# Antibody variants against a YdhG-like protein

The target is a YdhG-like domain-containing protein from Bacteroidota.

Target sequence: MSSKKVDEFLEKLEHPLKEEMMALRDTIMKVHSEITEDVKWGGPSFYYKGDIATFSLRVKDTLTLVFHQAEGLTSGSVLEPASKGKAYAKFKSLDEVEAKSKELQAVIKQWIQLRDKS

Its site combines loops rich in charged residues with the face of neighbouring strands. The binder is an antibody Fv.

Starting design: VH: QVQLVESGGGVVRPGRSLRLSCAASGFTIKDYNMNWVRQAPGKGLEWVAYISSIRSPTYYRDSVKGRFTISRDDSKNTLYLQMNSLRTEDTAVYYCARDSLGLTEDGNEVELMPVWGLGTTVTVSS VL: DIVMTQSPLSLSVTPGEPASISCRSSQSLFDVYDDNNLDWYLQKPGHSPQLLIYLASSRYSGVPDRFSGSGSGTEYTLKISRVEAEDVGVYYCMQALQLSYTFGQGTKLEIK

Structure prediction before any mutation:
Amino acid sequence: MSSKKVDEFLEKLEHPLKEEMMALRDTIMKVHSEITEDVKWGGPSFYYKGDIATFSLRVKDTLTLVFHQAEGLTSGSVLEPASKGKAYAKFKSLDEVEAKSKELQAVIKQWIQLRDKS
Amino acid sequence: QVQLVESGGGVVRPGRSLRLSCAASGFTIKDYNMNWVRQAPGKGLEWVAYISSIRSPTYYRDSVKGRFTISRDDSKNTLYLQMNSLRTEDTAVYYCARDSLGLTEDGNEVELMPVWGLGTTVTVSS
Amino acid sequence: DIVMTQSPLSLSVTPGEPASISCRSSQSLFDVYDDNNLDWYLQKPGHSPQLLIYLASSRYSGVPDRFSGSGSGTEYTLKISRVEAEDVGVYYCMQALQLSYTFGQGTKLEIK
């Protein structure tokens, strides 16, 4: 049902980076079979024993994936630190999605490891 | 110093076409997301169309899809709205408006629409 | 589309008195940044719209501090602490969460 909500949301979505969002969705969901998705805060949101990250859609020239709790996530340069313990991954093209996918998946694996230990 | 000036409005019969222009000065139009917003006489504001600075995809309100085309000519620093198959309900003042990128205190980007043109009047009547 | 509903649609105010305008959205405008994506515009008679407030409560550059915005989720308010003659016009809320952008019906503010 929640993936159905995300599918319906994406079907109606008017955003220049929609193709990039769909590619990132697939990349994230492949990391672990227990990752779930929903539409929260105006965008597709990913969950594994806590909210991992949510797409921001308010800026049309940059696609931002907002990590809700970035403490303990140390993978590479894909995350930009933000206030209130959050971090951002930003994408402007399919080329950037492809280039950053491996590092993004590593961040999500770190999240899973942290949540499995608590 | 940043300015938008619309032109090309007029009085036309239903079913005809008009092309609106929006001349930009003080900035380079291709670097910005641009909008058309309209206002029927005595009525409220209504968003019409949007063109992205990234690869120039376009988006339209449902009531104008297939009839209106937003475009830009970077060499003339001008935004256009081609309006085909005009209807009486398209009667309005048409504004072009530029999105601008702002930053919040947290360093997040936000799209604002602070720059509006003067408007040009389109009247569709038999 | 996200439907925006303003109340009241017309307001008559004595100069120097406060004014309050409400805006309700058909769905939450709250986003992942903890921001509320609601903008306020003023259209003075004979003029194009001007941005007053963005993200529900942030004043745009040059807007007097007598204008303030508040609210979250689906309920928003614009307040003018002391109405002046130049505040006359039509006030619009707009959701900026997603395309298609949508406006409220407008609130006409007049001086008694």
């Amino acid at each position: 049902m929640s993936s159905k909500k995300v599918d319906e949301f994406l079907e109606k979505l008017e955003h220049p980076l929609k193709e990039e969002m769909m590619a990132l969705r697939d990349t994230i969901m492949k990391v672990h079979s227990e990752i779930t998705e929903d539409v929260k805060w105006g965008g597709p949101s990913f969950y594994y024993k806590g909210d991992i990250a949510t797409f921001s859609l308010r800026v049309k020239d940059t696609l931002t994936l907002v990590f809700h709790q970035a403490e303990g996530l140390t993978s590479g340069s894909v995350l930009e630190p933000a206030s209130k313990g959050k971090a951002y991954a930003k994408f402007k093209s399919l080329d950037e999605v492809e280039a950053k996918s491996k590092e993004l998946q590593a961040v999500i694996k770190q999240w899973i490891q942290l949540r499995d230990k608590s | 110093q940043v300015q938008l000036v619309e032109s090309g409005g007029g009085v036309v019969r239903p079913g005809r076409s008009l092309r609106l222009s929006c001349a930009a000065s003080g900035f380079t139009i291709k670097d910005y997301n641009m909008n058309w917003v309209r206002q029927a006489p005595g009525k409220g504001l209504e968003w019409v169309a949007y063109i992205s600075s990234i690869r120039s995809p376009t988006y339209y309100r449902d009531s104008v899809k297939g009839r209106f085309t937003i475009s830009r000519d970077d060499s003339k620093n001008t935004l256009y709205l081609q309006m085909n198959s005009l209807r009486t309900e398209d009667t309005a003042v048409y504004y072009c408006a530029r999105d601008s990128l702002g930053l919040t205190e947290d360093g997040n980007e936000v799209e604002l629409m602070p720059v509006w043109g003067l408007g040009t009047t389109v009247t569709v009547s038999s | 589309d996200i439907v925006m509903t303003q109340s009241p649609l017309s307001l008559s105010v004595t100069p120097g008195e406060p004014a309050s305008i409400s805006c309700r959205s058909s769905q939450s405008l709250f986003d992942v940044y903890d921001d509320n994506n609601l903008d306020w515009y003023l259209q003075k008679p004979g003029h194009s719209p001007q941005l007053l407030i963005y993200l529900a409560s942030s004043r745009y550059s040059g807007v007097p501090d007598r204008f303030s915005g508040s609210g979250s989720g689906t309920e928003y308010t614009l307040k003018i602490s002391r109405v002046e003659a130049e505040d006359v016009g039509v006030y619009y809320c707009m959701q900026a969460l997603q395309l298609s952008y949508t406006f409220g019906q407008g609130t006409k503010l007049e001086i008694k």

The target's loops present Glu14 to Leu17, Trp41, and Ser56 to Asp61, while its strands contribute Val66, Lys86 and Tyr88. Numbering is sequential along each chain. Antibody residues are marked heavy-chain or light-chain, and unmarked residues belong to the target. Each variant is made from, and compared with, the parent, meaning the best design so far. All structures and binding outcomes here are computed, not measured.

## 1. Light-chain tyrosine 33 to proline

What does proline do at this CDR-L1 position?

Prediction: Predicted binding is reduced. The tyrosine hydrogen-bonds to Ser56 and lies against Ser56, Arg58, Val66 and Tyr88. With proline, no reliable complex emerges. Its small ring probably covers too little of this surface and may distort the loop.

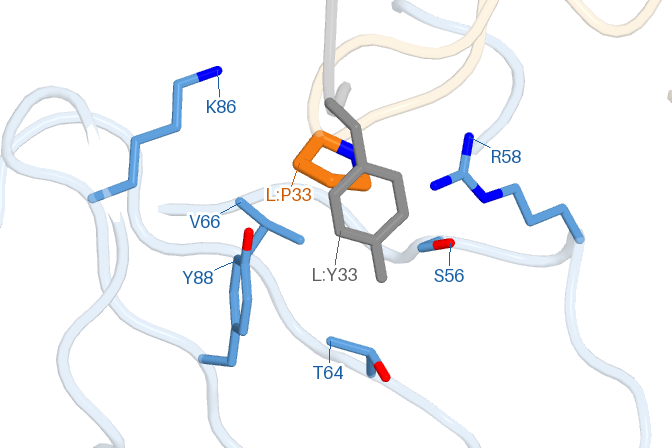
Light-chain tyrosine 33 (gray) to proline (orange), overlaid on the parent's pose, with target Ser56, Arg58, Val66 and Tyr88 in blue. These views use one predicted model apiece and draw its polar contacts as dashes; the text counts only contacts that most of the models share.

## 2. Heavy-chain glutamate 111 to arginine

What follows from reversing this charge in CDR-H3?

Prediction: The variant is a poorer predicted binder. The glutamate contacts Val59 and holds Lys60 through both a salt bridge and a hydrogen bond to its backbone. The variant's placement is uncertain, plausibly because arginine would repel that lysine.

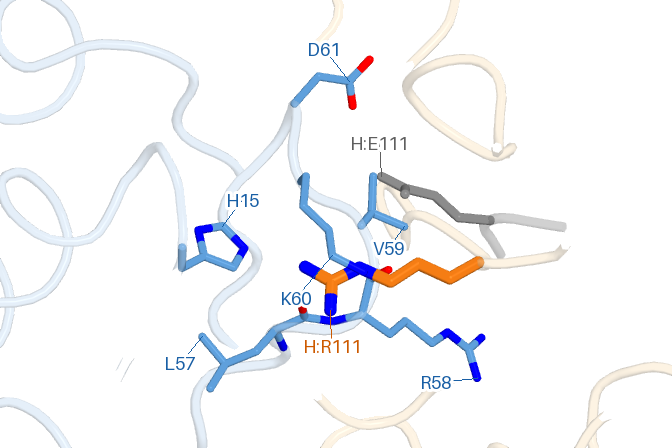
Heavy-chain glutamate 111 to arginine, overlaid on the parent's pose beside Val59, Lys60 and Asp61.

## 3. Heavy-chain tyrosine 50 to proline

How does proline fare in CDR-H2?

Prediction: Predicted binding is greatly improved, and this variant becomes the parent. The tyrosine rests against Lys60, whereas proline makes no lasting target contact. Lys60 instead gains packing from heavy-chain Asn33 and a salt bridge from heavy-chain Asp99, suggesting that the bulky ring kept it from better partners.

Elsewhere, heavy-chain Asp106 gains a salt bridge to Lys84. Pro16 loses its backbone hydrogen bond with heavy-chain Arg55 and its contact with heavy-chain Pro57, and Glu14 loses its salt bridge with heavy-chain Lys65.

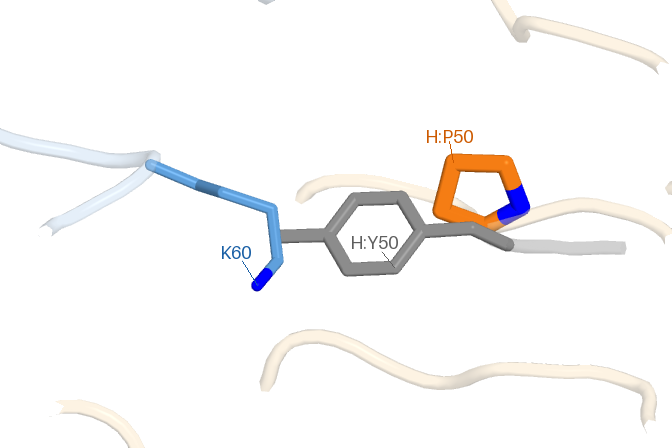
Heavy-chain tyrosine 50 to proline, beside Lys60.

## 4. Light-chain aspartate 31 to tryptophan

What happens when a large aromatic replaces this CDR-L1 acid?

Prediction: The substitution is predicted to be very harmful. The aspartate forms a salt bridge with Arg58, and the variant cannot be placed with confidence. Tryptophan removes the complementary charge and may also crowd the site.

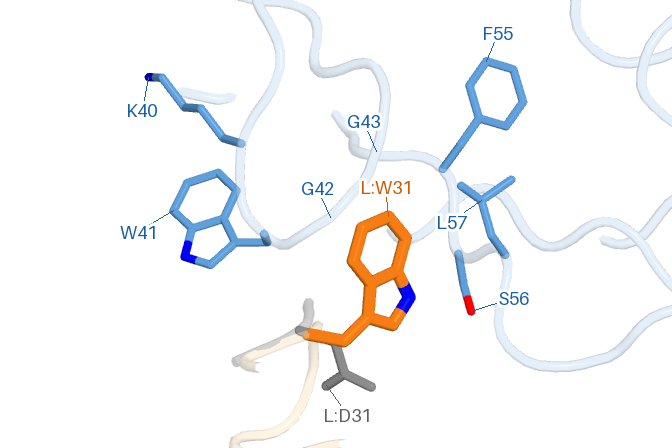
Light-chain aspartate 31 to tryptophan, overlaid on the parent's pose near Trp41, Gly42 and Ser56.

## 5. Light-chain asparagine 37 to leucine

How does a nonpolar side chain of similar size compare here in CDR-L1?

Prediction: Predicted binding is reduced. The asparagine only grazes Arg58, while leucine packs against it. However, heavy-chain Val110 leaves Arg58, the Lys84 salt bridge disappears, and light-chain Tyr33 loses its hydrogen bond to Ser56. Although heavy-chain Arg55 regains its bond to Pro16, leucine seems to unsettle more than it adds.

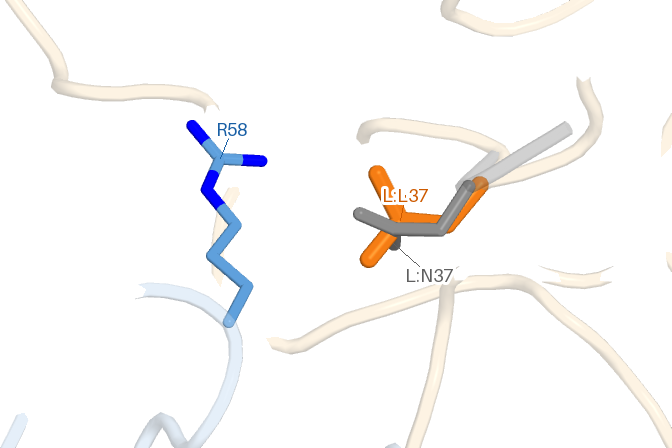
Light-chain asparagine 37 to leucine, beside Arg58.

## 6. Heavy-chain serine 52 to aspartate

What is the effect of a negative charge at this CDR-H2 position?

Prediction: This is a much poorer predicted binder. Serine sits against Pro16, which aspartate scarcely reaches. Heavy-chain Asn33 also loses Lys60, and heavy-chain Ile54 loses Asp61. A carboxylate is probably costly beside a nonpolar proline ring and may displace the loop.

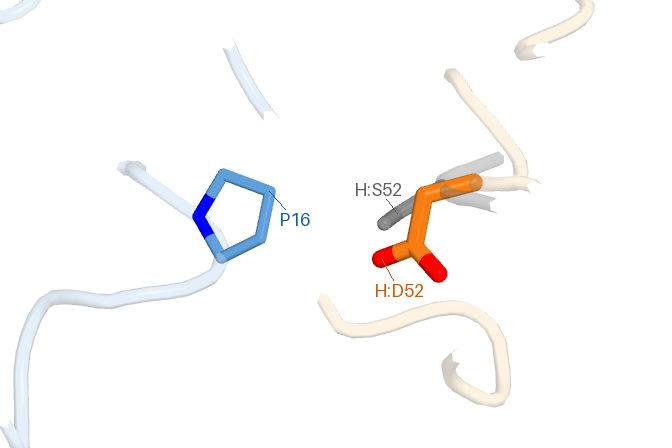
Heavy-chain serine 52 to aspartate, beside Pro16.

## 7. Heavy-chain tyrosine 59 to histidine

What does a smaller, more polar ring do in CDR-H2?

Prediction: It is predicted to be harmful. Tyrosine spans Glu14, His15 and Pro16 and hydrogen-bonds to the His15 backbone. Histidine keeps only the Glu14 contact, apparently lacking the reach to cover this loop.

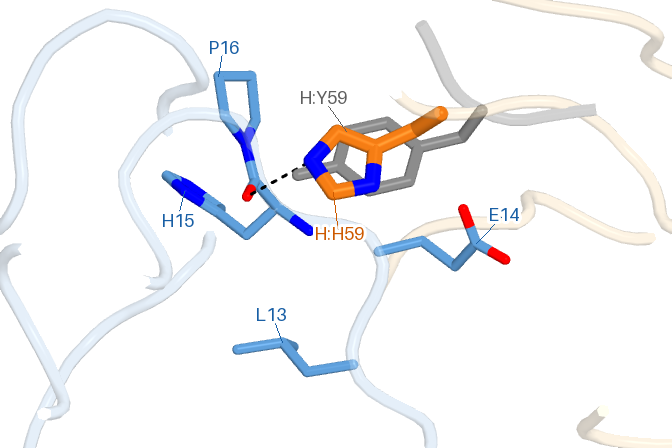
Heavy-chain tyrosine 59 to histidine, with Glu14, His15 and Pro16.

## 8. Light-chain valine 32 to tyrosine

How does extra bulk affect this part of CDR-L1?

Prediction: Predicted binding is sharply reduced. Valine nestles among Thr54, Ser56 and Val66, and its backbone hydrogen-bonds to Lys86. Tyrosine yields no dependable binding arrangement, likely because the space is too small for its ring.

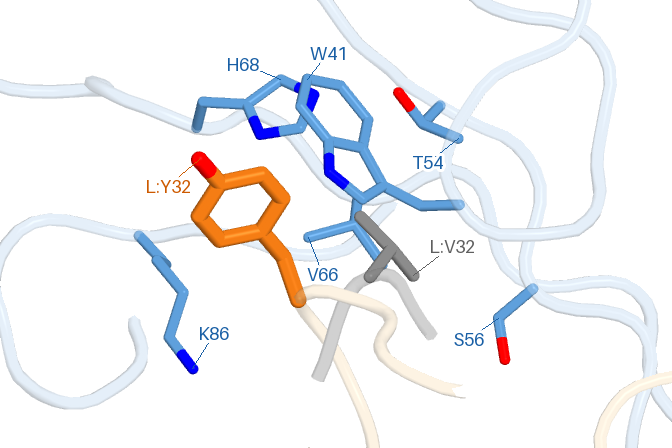
Light-chain valine 32 to tyrosine, with Thr54, Ser56, Val66 and Lys86.

## 9. Light-chain serine 100 to arginine

What comes of a long, positive side chain here in CDR-L3?

Prediction: The substitution is predicted to be helpful and is carried forward. Serine has no consistent target contact, but arginine lies along Glu14 and forms a salt bridge with it. Its length and charge appear to suit this acid, which lost a partner in variant 3.

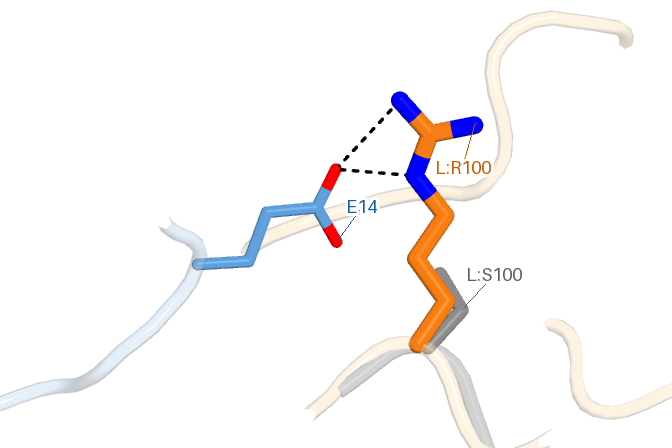
Light-chain serine 100 to arginine, beside Glu14.

## 10. Light-chain tyrosine 33 to leucine

How does leucine compare with this CDR-L1 aromatic?

Prediction: Predicted binding is essentially unchanged, so the parent stays. Leucine gives up the Ser56 hydrogen bond and the Val66 contact but still touches Ser56, Arg58 and Tyr88. Light-chain Val32 gains a backbone hydrogen bond with Trp41, and light-chain Asp35 gains packing against Arg58. Read alongside variant 1, this suggests that packing and loop shape matter more than the hydroxyl.

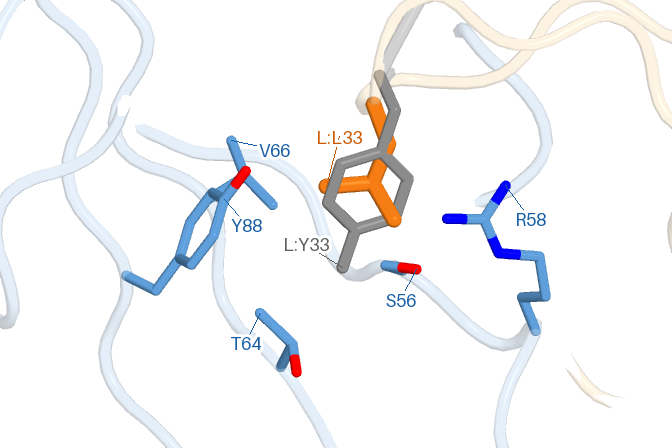
Light-chain tyrosine 33 to leucine, with Ser56, Arg58, Val66 and Tyr88.

## 11. Light-chain leucine 99 to isoleucine

Does moving a side-chain branch matter in CDR-L3?

Prediction: The change is predicted to be harmless, but is not kept. Both isomers touch Lys60, with isoleucine trading Glu14 for His15. Hydrogen bonds appear from heavy-chain Ser53 to Asp61 and from light-chain Asn37 to Arg58, and heavy-chain Glu111 no longer sits near the like-charged Asp61. These contacts do not explain the lack of improvement.

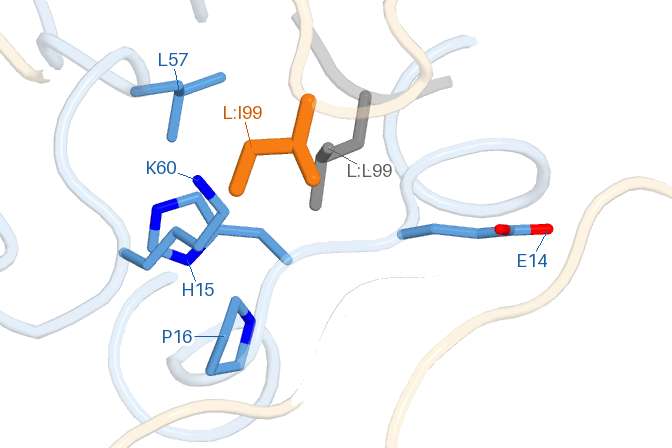
Light-chain leucine 99 to isoleucine, with Glu14, His15 and Lys60.

## 12. Heavy-chain isoleucine 54 to valine

What does trimming one carbon do in CDR-H2?

Prediction: Predicted binding is about the same, and the parent is retained. Isoleucine touches Leu17 and Asp61, while valine reaches only Asp61. The Leu17 contact seems to contribute little.

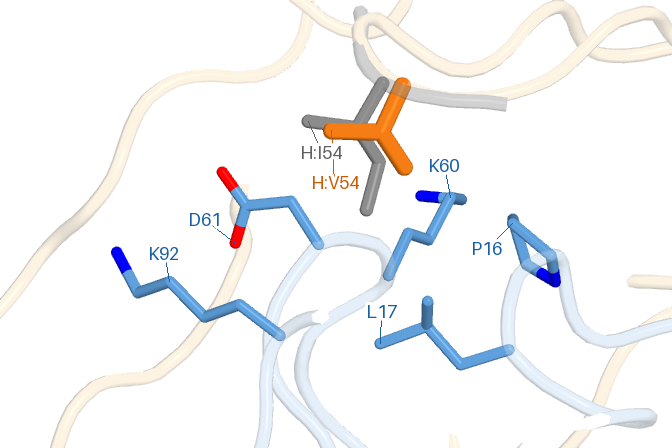
Heavy-chain isoleucine 54 to valine, near Leu17 and Asp61.

## 13. Heavy-chain isoleucine 54 to asparagine

What if the same position becomes polar?

Prediction: This too is predicted to be harmless, and is not carried forward. Asparagine holds neither Leu17 nor Asp61. Heavy-chain Ser52 and heavy-chain Arg55 also leave Pro16, and the latter loses its Glu20 salt bridge. This edge of the interface can apparently loosen at little cost.

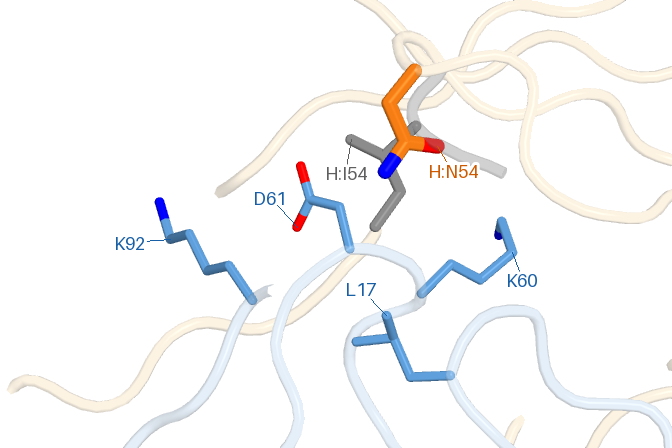
Heavy-chain isoleucine 54 to asparagine, near Leu17 and Asp61.

## 14. Heavy-chain arginine 55 to tryptophan

How does exchanging this CDR-H2 charge for an aromatic turn out?

Prediction: The result is a poorer predicted binder. Arginine touches Pro16 and pairs with Glu20. Tryptophan keeps Pro16, meets Lys60 and hydrogen-bonds to Asp61, while heavy-chain Ser52 loses Pro16 and heavy-chain Ile54 loses Leu17. Variant 13 tolerates losing the Glu20 bridge, so the ring's bulk may be the greater problem.

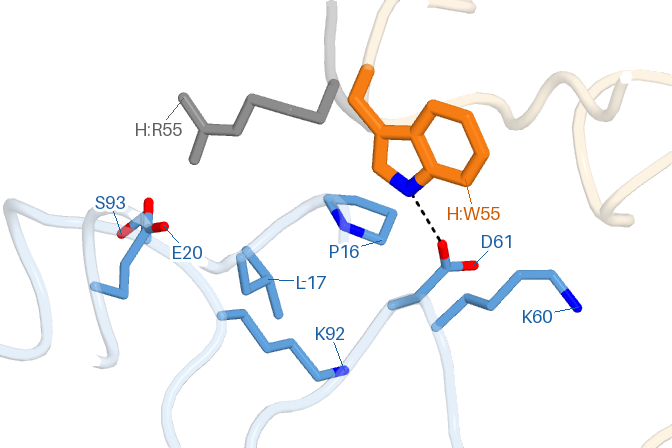
Heavy-chain arginine 55 to tryptophan, with Pro16, Glu20, Lys60 and Asp61.

## 15. Light-chain glutamine 98 to arginine

What does arginine do in place of this CDR-L3 amide?

Prediction: Predicted binding is improved, and the substitution is kept. Glutamine only brushes Phe9, on a target helix, whereas arginine lies against both Phe9 and Leu57. No salt bridge appears, so the benefit probably comes from packing by the longer side chain.

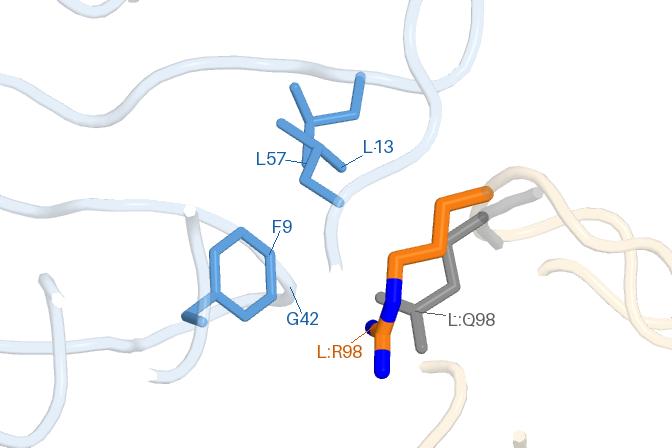
Light-chain glutamine 98 to arginine, with Phe9 and Leu57.

## What this target wants from a binder

Variant 15 is the best overall and a far better predicted binder than the start. It combines heavy-chain tyrosine 50 to proline, light-chain serine 100 to arginine and light-chain glutamine 98 to arginine.

Final design: VH: QVQLVESGGGVVRPGRSLRLSCAASGFTIKDYNMNWVRQAPGKGLEWVAPISSIRSPTYYRDSVKGRFTISRDDSKNTLYLQMNSLRTEDTAVYYCARDSLGLTEDGNEVELMPVWGLGTTVTVSS VL: DIVMTQSPLSLSVTPGEPASISCRSSQSLFDVYDDNNLDWYLQKPGHSPQLLIYLASSRYSGVPDRFSGSGSGTEYTLKISRVEAEDVGVYYCMQALRLRYTFGQGTKLEIK

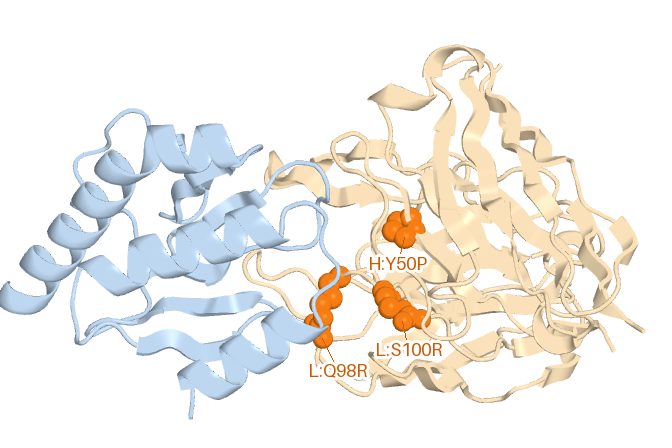
The final complex, with the target pale blue, the antibody pale orange and the substituted side chains as orange spheres.

The predictions favor acids facing the target's basic loop: light-chain Asp31 at Arg58, and heavy-chain Glu111 and heavy-chain Asp99 at Lys60, with proline preferred to tyrosine at heavy-chain position 50. Near the strands, they favor compact light-chain Val32 beside tyrosine or leucine at light-chain position 33. Heavy-chain Tyr59 and small, neutral heavy-chain Ser52 suit the Pro16 loop, while long light-chain arginines at positions 98 and 100 reach Phe9 and Glu14, respectively.

Heavy-chain position 54 and light-chain position 99 tolerate the substitutions tried. The predictions disfavor proline at light-chain position 33, leucine at light-chain position 37, an acid beside Pro16, and a shorter ring at heavy-chain position 59. They also argue against reversing the charge of heavy-chain Glu111, and against large aromatics at light-chain positions 31 and 32 or heavy-chain position 55.